# SCP2 domain-containing protein (Bacillota): minibinder variant log

A methionine sat in the middle of this site, on the helix near the end of the target chain, with charged residues on both sides of it. The target was an SCP2 domain-containing protein from Bacillota, and the shown chain may be one domain of it. The binder was an 86-residue minibinder. Structures and binding outcomes alike were computed from predicted models; nothing here was measured.

Target sequence: MTPDGATGSVTADDLTAILEDFKERANENRIVRKMLKDWTRNIQVTATDLGRVWTIVVDNGTVLRIAAGPVEPRHVHIQSDAEALAGIFRGEKNPVEEFSKGNLKFTGSARDEMRIDAVIQYIWDD

Starting binder sequence: QVKKESPLKRLESGNTLGYEFTINGKTYTVEVEFKDDGDPAKEKLSDASDPAVRKLLERVAAAIETWYPPGKDPEKLEKRIELLLQ

Backbone model:
Amino acid sequence: MTPDGATGSVTADDLTAILEDFKERANENRIVRKMLKDWTRNIQVTATDLGRVWTIVVDNGTVLRIAAGPVEPRHVHIQSDAEALAGIFRGEKNPVEEFSKGNLKFTGSARDEMRIDAVIQYIWDD
Amino acid sequence: QVKKESPLKRLESGNTLGYEFTINGKTYTVEVEFKDDGDPAKEKLSDASDPAVRKLLERVAAAIETWYPPGKDPEKLEKRIELLLQ
């Protein structure tokens, strides 16, 4: 039985797997790699309900790794509950919409915000 | 104050893409000029006294710079701008 009806919450292990999959997809997508050219950022992702942090480490066109925890310097901070984060990084939820609804807090420049939004959309809207 | 339907008007000229829209009865424009290689070169944003509107104009400019050159897909860009203007 698929556990669709389970009370299963998104776990930290689920989010780790989702972010690792996101990294692989980003690195395989030519449009995304062009968007990330000359862009070096540490993107901290906080699952507020889990009290857990990851950092998406981007170095000039490549998502190098998903770190378990914060990495300095922090350039961008994305905060939401685990379910919203999972939906966003799987392409099931719209990050701009979640921000407008107050379900997601973004700290960083507007250009970094829009670039992250575009990367997510191009990965899933192939 | 009604902002439920898009007043979004596309402004195109040469290497420049912009949009005109209305917030609380005031009309604003955001335009981005691109270089021949597709990189953004110049921005022109309406003046706005309300800090929230200034931030919104910056987000619209960022969306134009991000969504237009890589994919050249104005439909996706316009959808993003509509979401920002909600």

The methionine is M114. Around it on the target lay R111, E113, R115 and D117, then A118, Q121 and Y122 further along the helix, with M35, V96 and F99 at the edges. In the starting model, the binder met this surface mostly with two helices. On the first, A62 and A63 sat against M114, R59 paired with E113, E65 paired with R111, and W67 covered the stretch from D117 to Y122. On the second, K76 paired with D125, R80 paired with D117, and L84 reached V96 and M114. P70, in the loop between the helices, touched M35. One strand residue, E43, also paired with R111.

## K76R and L83Q

Both edits were on the binder's second helix. K76 formed a salt bridge with the target's D125, while L83 only grazed N94, V96 and S100.

So here's the deal with the K76R, L83Q variant: it was predicted to bind the target about the same. The parent sequence stayed as it was.

In the model, R76 lay against Y122 and hydrogen-bonded to the backbone of D125, and Q83 gained a hydrogen bond to N94. Arginine kept the positive charge near D125, which may be why little changed overall.

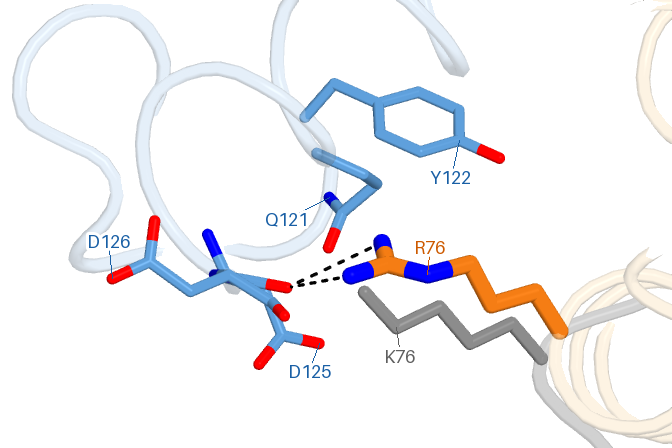
Close-up of K76R with target residues Q121, Y122, D125 and D126; the old side chain is gray, the new one orange and the target's residues blue. The close-ups each come from a single predicted structure, whose polar contacts are dashed; some don't hold up in repeat predictions, and the text doesn't count them.

## A62W

A62 sat on the first helix, facing the target. Its small side chain touched A110, R111 and M114. The edit put the largest natural side chain there.

Logged A62W. Predicted affinity for the target: worsened, and by a large margin. The edit was dropped.

The model did not place W62 reliably, so its new contacts can't be described. The likely problem was size, since alanine already sat close against the target helix.

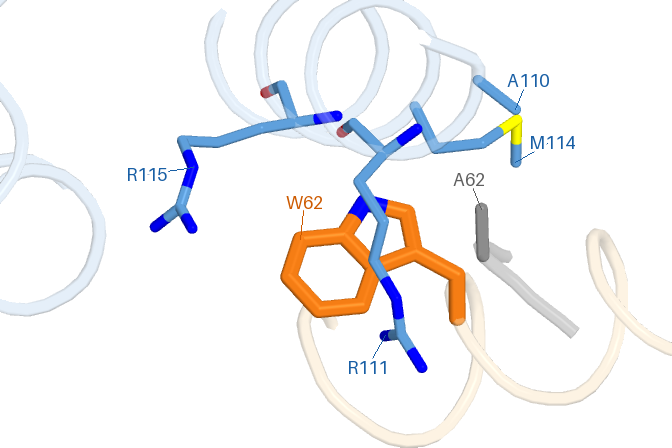
Close-up of A62W with target residues A110, R111, M114 and R115.

## A63Y and G71P

A63, next along the first helix, rested against M114. G71, in the loop between the helices, came only marginally near Y122. This variant changed both.

LOG variant=A63Y, G71P outcome: binder predicted looser than the parent sequence, a plain loss. Neither edit was kept.

Neither new residue had a dependable position in the model. Tyrosine is much bulkier than alanine and may not have fitted beside M114, but the loop edit came with it and the two effects can't be separated.

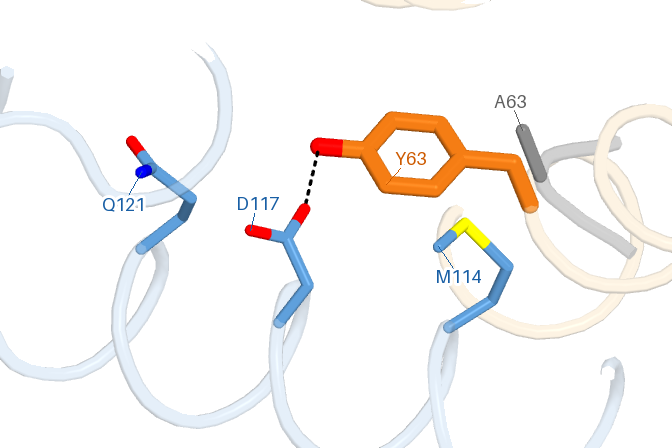
Close-up of A63Y with target residues M114, D117 and Q121.

## W67Y

W67 was near the end of the first helix, where its broad ring covered D117, A118, Q121 and Y122. The edit swapped one aromatic residue for a smaller one with a hydroxyl group.

The W67Y variant's predicted binding to the target outperformed the parent sequence, and Y67 was carried forward.

Y67 still lay against A118, Q121 and Y122, and it added hydrogen bonds to D117 and to the backbone of A118. The likely gain was polar bonding on top of a retained aromatic surface.

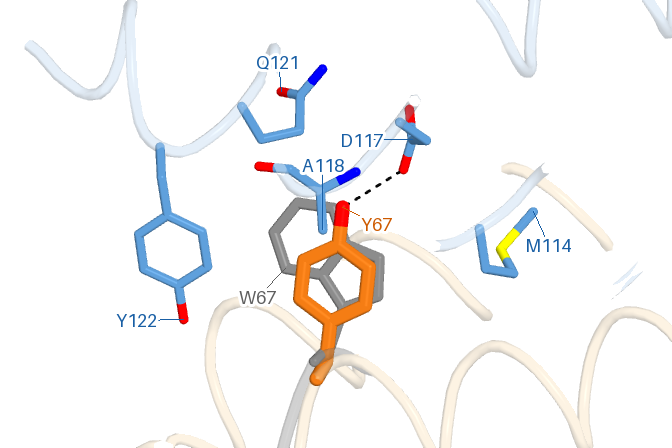
Close-up of W67Y with target residues M114, D117, A118, Q121 and Y122.

## A63S

This variant returned to A63, whose methyl group lay against M114, and changed it alone. Serine is nearly the same size but polar.

So here's the deal with the A63S variant: it was predicted to bind the target far worse. A63 stayed.

S63 kept only a faint contact with M114. A polar hydroxyl is a poorer partner than a methyl group for a greasy methionine, which may account for part of the loss, though the size of the drop seems large for so small an edit.

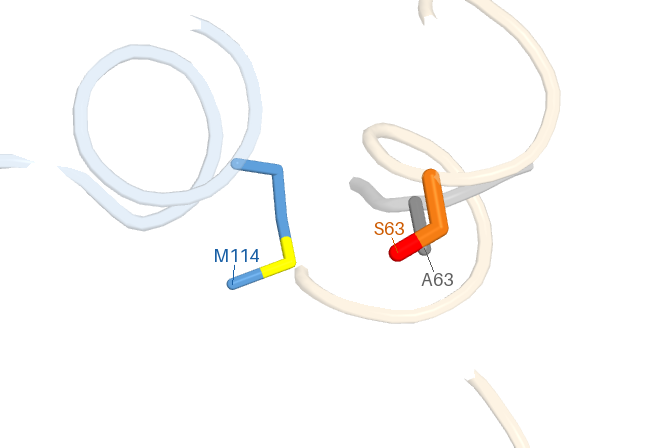
Close-up of A63S with target residue M114.

## K55G and Y67L

K55, near the start of the first helix, only brushed F99. Y67 held its hydrogen bonds to D117 and the backbone of A118, and lay against A118, Q121 and Y122. The edits removed one side chain and made the other purely hydrophobic.

Logged K55G, Y67L. Predicted affinity for the target: much worsened. The parent sequence was unchanged.

G55 had no lasting contact. L67 kept A118 and made a hydrogen bond to Y122 through its own backbone, but the tyrosine's side-chain hydrogen bonds were gone, as was one from R80 to Q121. Losing the hydroxyl probably hurt, although K55G may have contributed.

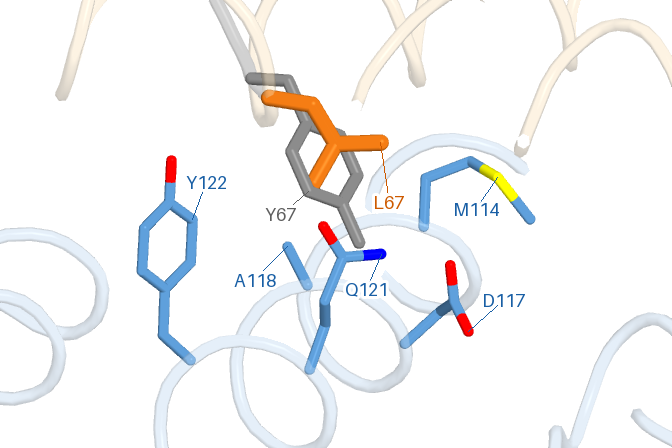
Close-up of Y67L with target residues M114, D117, A118, Q121 and Y122.

## R59Y and R80K

R59, on the first helix, lay against F99 and formed a salt bridge with E113. R80, on the second, paired with D117 and also hydrogen-bonded to Q121. Both arginines were replaced.

LOG variant=R59Y, R80K outcome: binder predicted looser than the parent sequence. Both arginines were retained.

Y59 touched F99, A110 and E113, with a hydrogen bond to E113. K80 kept its salt bridge and hydrogen bond and reached M114, while Y67 gained a hydrogen bond to Q121. The clearest deficit was the charge pair with E113, which uncharged tyrosine can't form; how much each edit cost is unknown.

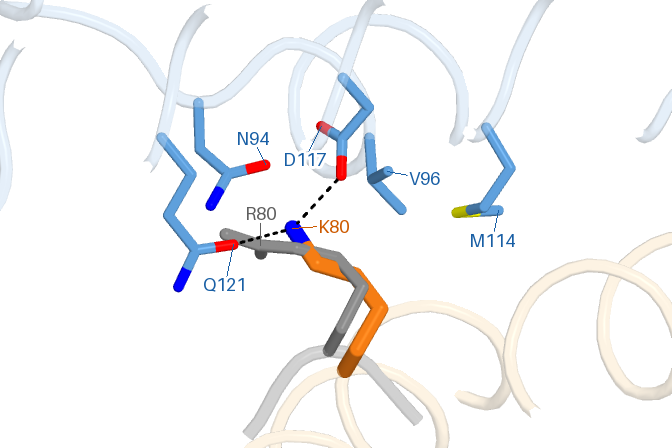
Close-up of R80K with target residues N94, V96, M114, D117 and Q121.

## P70A

P70 sat in the loop between the helices and touched M35. The edit replaced its rigid ring with a single methyl group.

The P70A variant's predicted binding to the target outperformed the parent sequence, so A70 was carried forward.

A70 touched Y122 as well as M35, and R80 gained a hydrogen bond to N94. Alanine restricts the backbone less than proline, which may have let the loop settle better against the target.

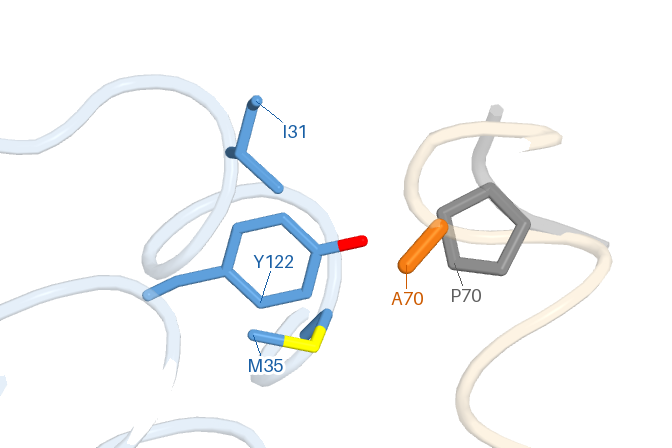
Close-up of P70A with target residues I31, M35 and Y122.

## A70W

The same loop position was edited again, this time to a large aromatic residue. A70 had been in contact with M35 and Y122.

So here's the deal with the A70W variant: it was predicted to bind the target worse. A70 stayed.

W70 reached more of the target, adding I31 and K34 to M35 and Y122. Elsewhere, Y67 lost its contact with Q121 and R80 its hydrogen bond to N94. The bulky ring may have gained local surface at its neighbors' expense.

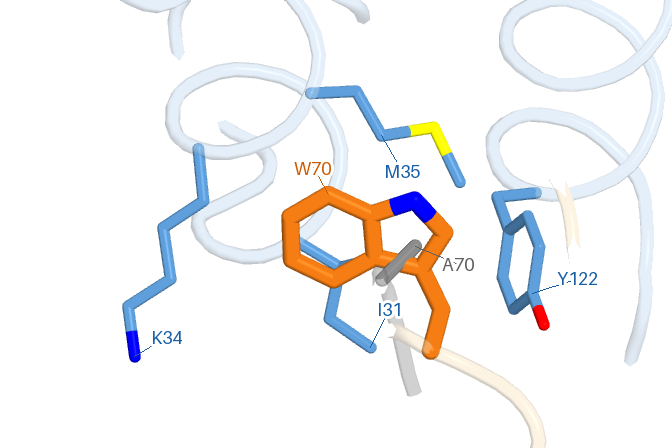
Close-up of A70W with target residues I31, K34, M35 and Y122.

## E65Y and T66K

These were neighbors on the first helix. E65 formed a salt bridge with R111, and T66 rested against M114. The edits removed a negative charge and added a positive one.

Logged E65Y, T66K. Predicted affinity for the target: worsened by a large margin. Neither edit was kept.

Neither side chain could be placed with confidence. The charge change was unfavorable on paper, with R111 and R115 both nearby, but the variant can't show which edit mattered more.

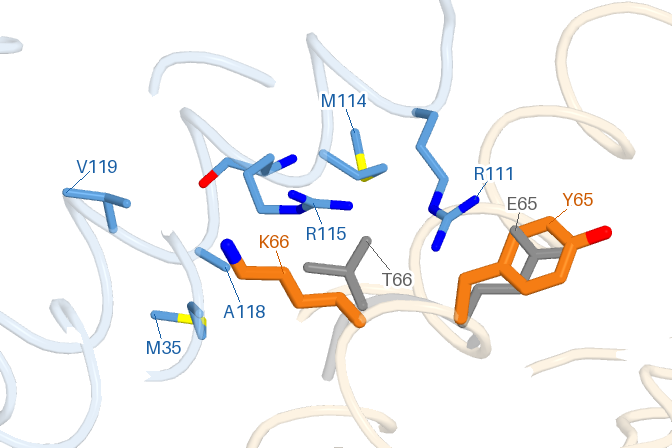
Close-up of E65Y and T66K, laid onto the earlier design's pose, with target residues M35, R111, M114, R115, A118 and V119.

## A62V and A70V

A62 still touched A110, R111 and M114, and A70 still touched M35 and Y122. Both alanines became valine, a modest increase in size.

LOG variant=A62V, A70V outcome: binder predicted much looser than the parent sequence. Both alanines remained.

V62 lost A110, and V70 swapped Y122 for I31. A63 no longer met M114 and Y67 no longer met Q121, though R80 gained V96. Even this small added bulk may have disturbed the close fit, but the loss belongs to the pair.

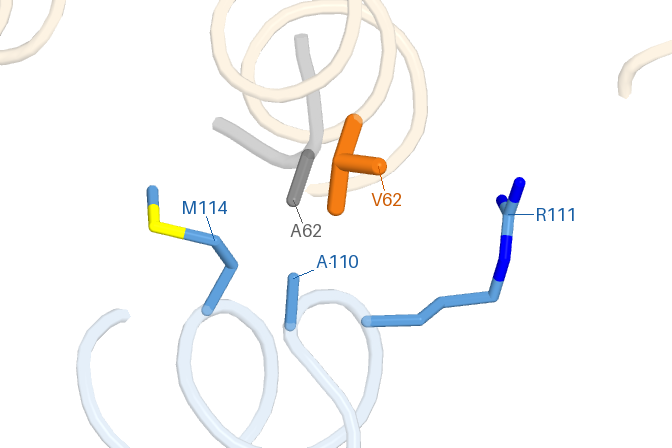
Close-up of A62V with target residues A110, R111 and M114.

## I23L and T66I

I23 was on a strand and had no steady contact with the target. T66, on the first helix, touched M114. The edits exchanged one hydrophobic residue for another and a polar residue for a hydrophobic one.

The I23L, T66I variant's predicted binding to the target outperformed the parent sequence, and both edits were carried forward.

L23 remained out of contact, while I66 touched R115 as well as M114. A greasier side chain suits a methionine, so T66I offers a plausible reason, but I23L was never tested apart from it.

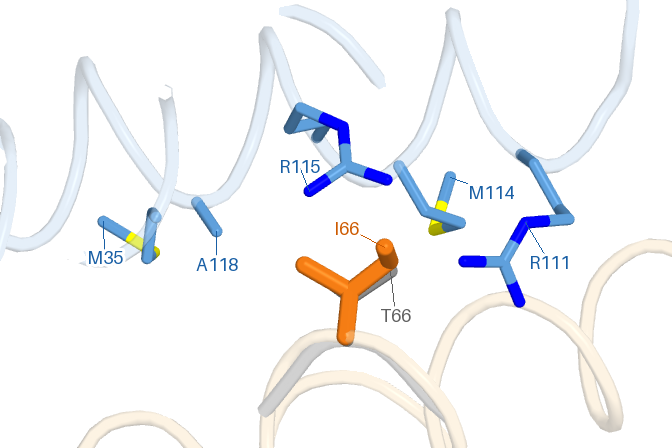
Close-up of T66I with target residues M35, R111, M114, R115 and A118.

## A62K and L84I

A62 held its usual place against A110, R111 and M114. L84, near the end of the second helix, touched V96 and M114. The first edit introduced a long charged chain, the second a differently branched hydrophobic one.

So here's the deal with the A62K, L84I variant: it was predicted to bind the target far worse. The parent sequence stood.

K62 touched the same three residues, and I84 kept M114 but lost V96. A positive charge beside R111 was a likely liability, with the lost V96 contact a possible second one.

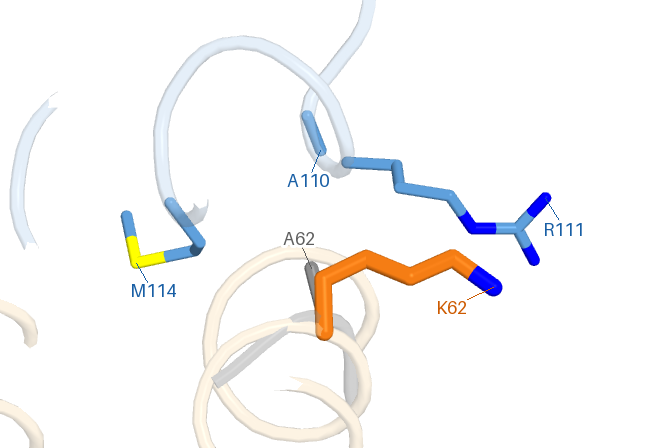
Close-up of A62K with target residues A110, R111 and M114.

## E65Y and Y67L

E65 paired with R111. Y67 hydrogen-bonded to D117 and to the backbone of D117 and A118, and lay against A118 and Y122. Both edits had appeared before, each with a different partner.

Logged E65Y, Y67L. Predicted affinity for the target: greatly worsened. Both edits were dropped.

Y65 lay on R111 without a salt bridge, and L67 kept A118 and Y122 without the hydrogen bonds. I66 gained M35 and R80 gained packing on D117, but A62 lost A110, A63 lost M114 and A70 lost Y122. The missing polar and charged interactions probably outweighed the gains.

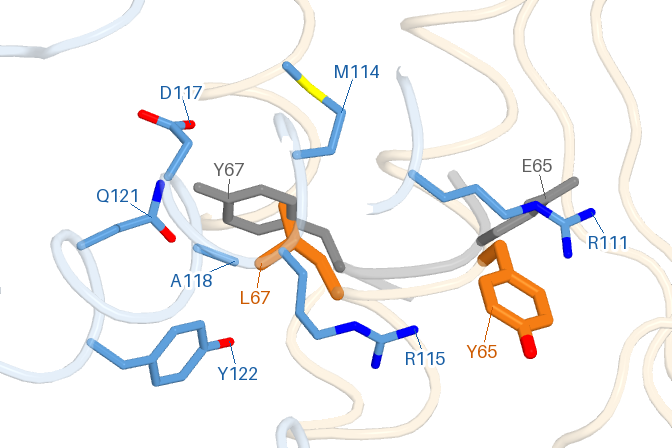
Close-up of E65Y and Y67L with target residues R111, M114, R115, D117, A118, Q121 and Y122.

## A62L and R80Q

A62 touched A110, R111 and M114. R80 paired with D117, hydrogen-bonded to N94 and lay against Q121. The edits enlarged the alanine and removed the arginine's charge.

LOG variant=A62L, R80Q outcome: binder predicted looser than the parent sequence. Neither edit was kept.

L62 met the same three residues, and Q80 hydrogen-bonded to N94, D117 and Q121. Y67 gained M114 and a hydrogen bond to Q121 but lost its bond to D117; P69 gained a backbone hydrogen bond to K34, and R59 lost F99. Glutamine can't replace a salt bridge, a probable part of the cost.

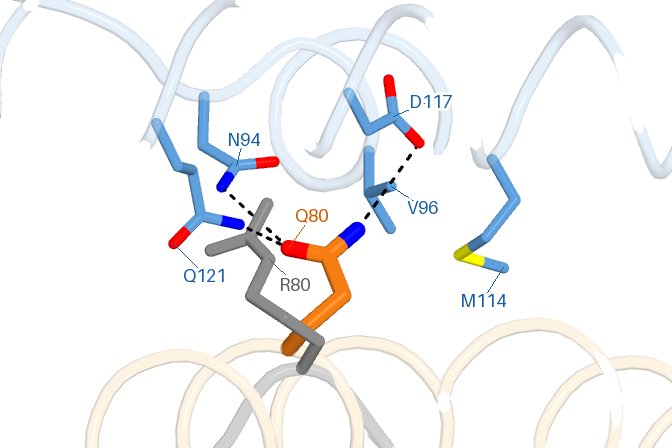
Close-up of R80Q with target residues N94, V96, M114, D117 and Q121.

## L17R and E43V

Both edits were on strands. L17 had no steady contact with the target. E43 had paired with R111 in the starting model, but no longer held a steady contact in the parent sequence.

The L17R, E43V variant's predicted binding to the target outperformed the parent sequence, and both edits were carried forward.

Neither R17 nor V43 settled against the target, so the contacts don't explain the gain, and neither edit can be credited alone.

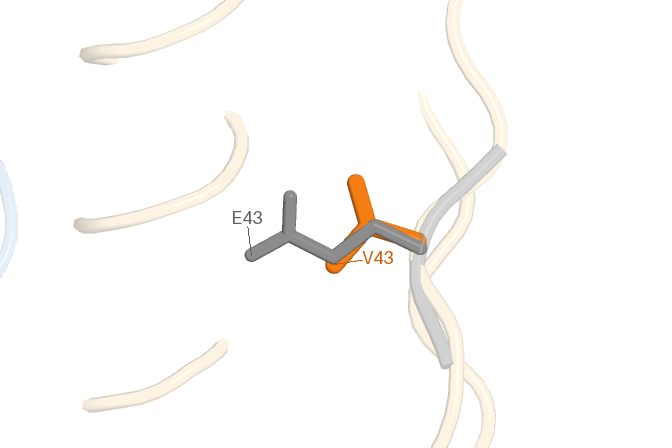
Close-up of E43V, with no target residue close enough to be drawn.

## The final design

The last variant was also the best overall. It carried L17R, I23L, E43V, T66I, W67Y and P70A, and was predicted to bind far better than the starting design, with a confidently modeled interface.

Final binder sequence: QVKKESPLKRLESGNTRGYEFTLNGKTYTVEVEFKDDGDPAKVKLSDASDPAVRKLLERVAAAIEIYYPAGKDPEKLEKRIELLLQ

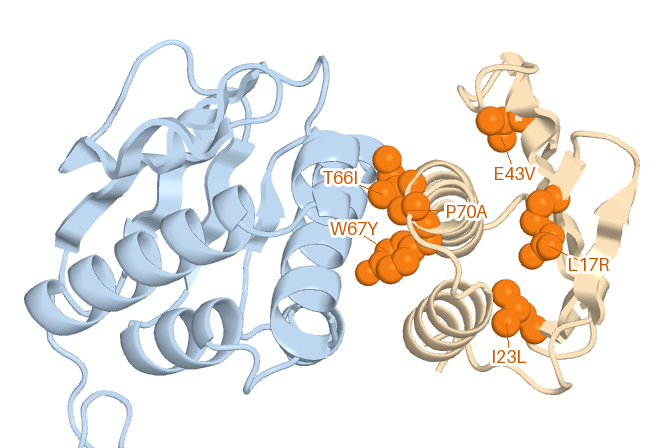
The whole final complex, with the target pale blue, the binder pale orange and the side chains that differ from the start shown as orange spheres.

## What this target wants from a binder

The predictions favored small, nonpolar residues where the binder's first helix met M114. At 62, alanine was never bettered: tryptophan alone was much worse, and valine, lysine and leucine all lost in paired variants. At 63, serine alone was much worse than alanine, and tyrosine lost alongside G71P. At 66, isoleucine was in a winning pair and lysine in a losing one, which hints at a hydrophobic preference.

Position 67 favored tyrosine, which combined an aromatic surface with hydrogen bonds near D117 and A118. It beat tryptophan directly, and leucine lost in both of its pairs. In the loop, alanine at 70 beat proline and tryptophan in single edits, while valine lost beside A62V.

Charge was best matched to the target: a negative residue at 65 for R111, and arginines at 59 and 80 for E113 and D117. Replacements at these three positions always lost, but always in pairs, so their separate value is less certain. At 76, either positive residue looked acceptable near D125. Leucine at 84 is worth keeping, though its one replacement came with A62K.

The main things to avoid are bulk at 62, a polar swap at 63 and the loss of tyrosine's hydroxyl at 67. More contacts did not guarantee a better prediction, as A70W showed, and the strand edits are a reminder that some predicted gains have no visible cause at the interface.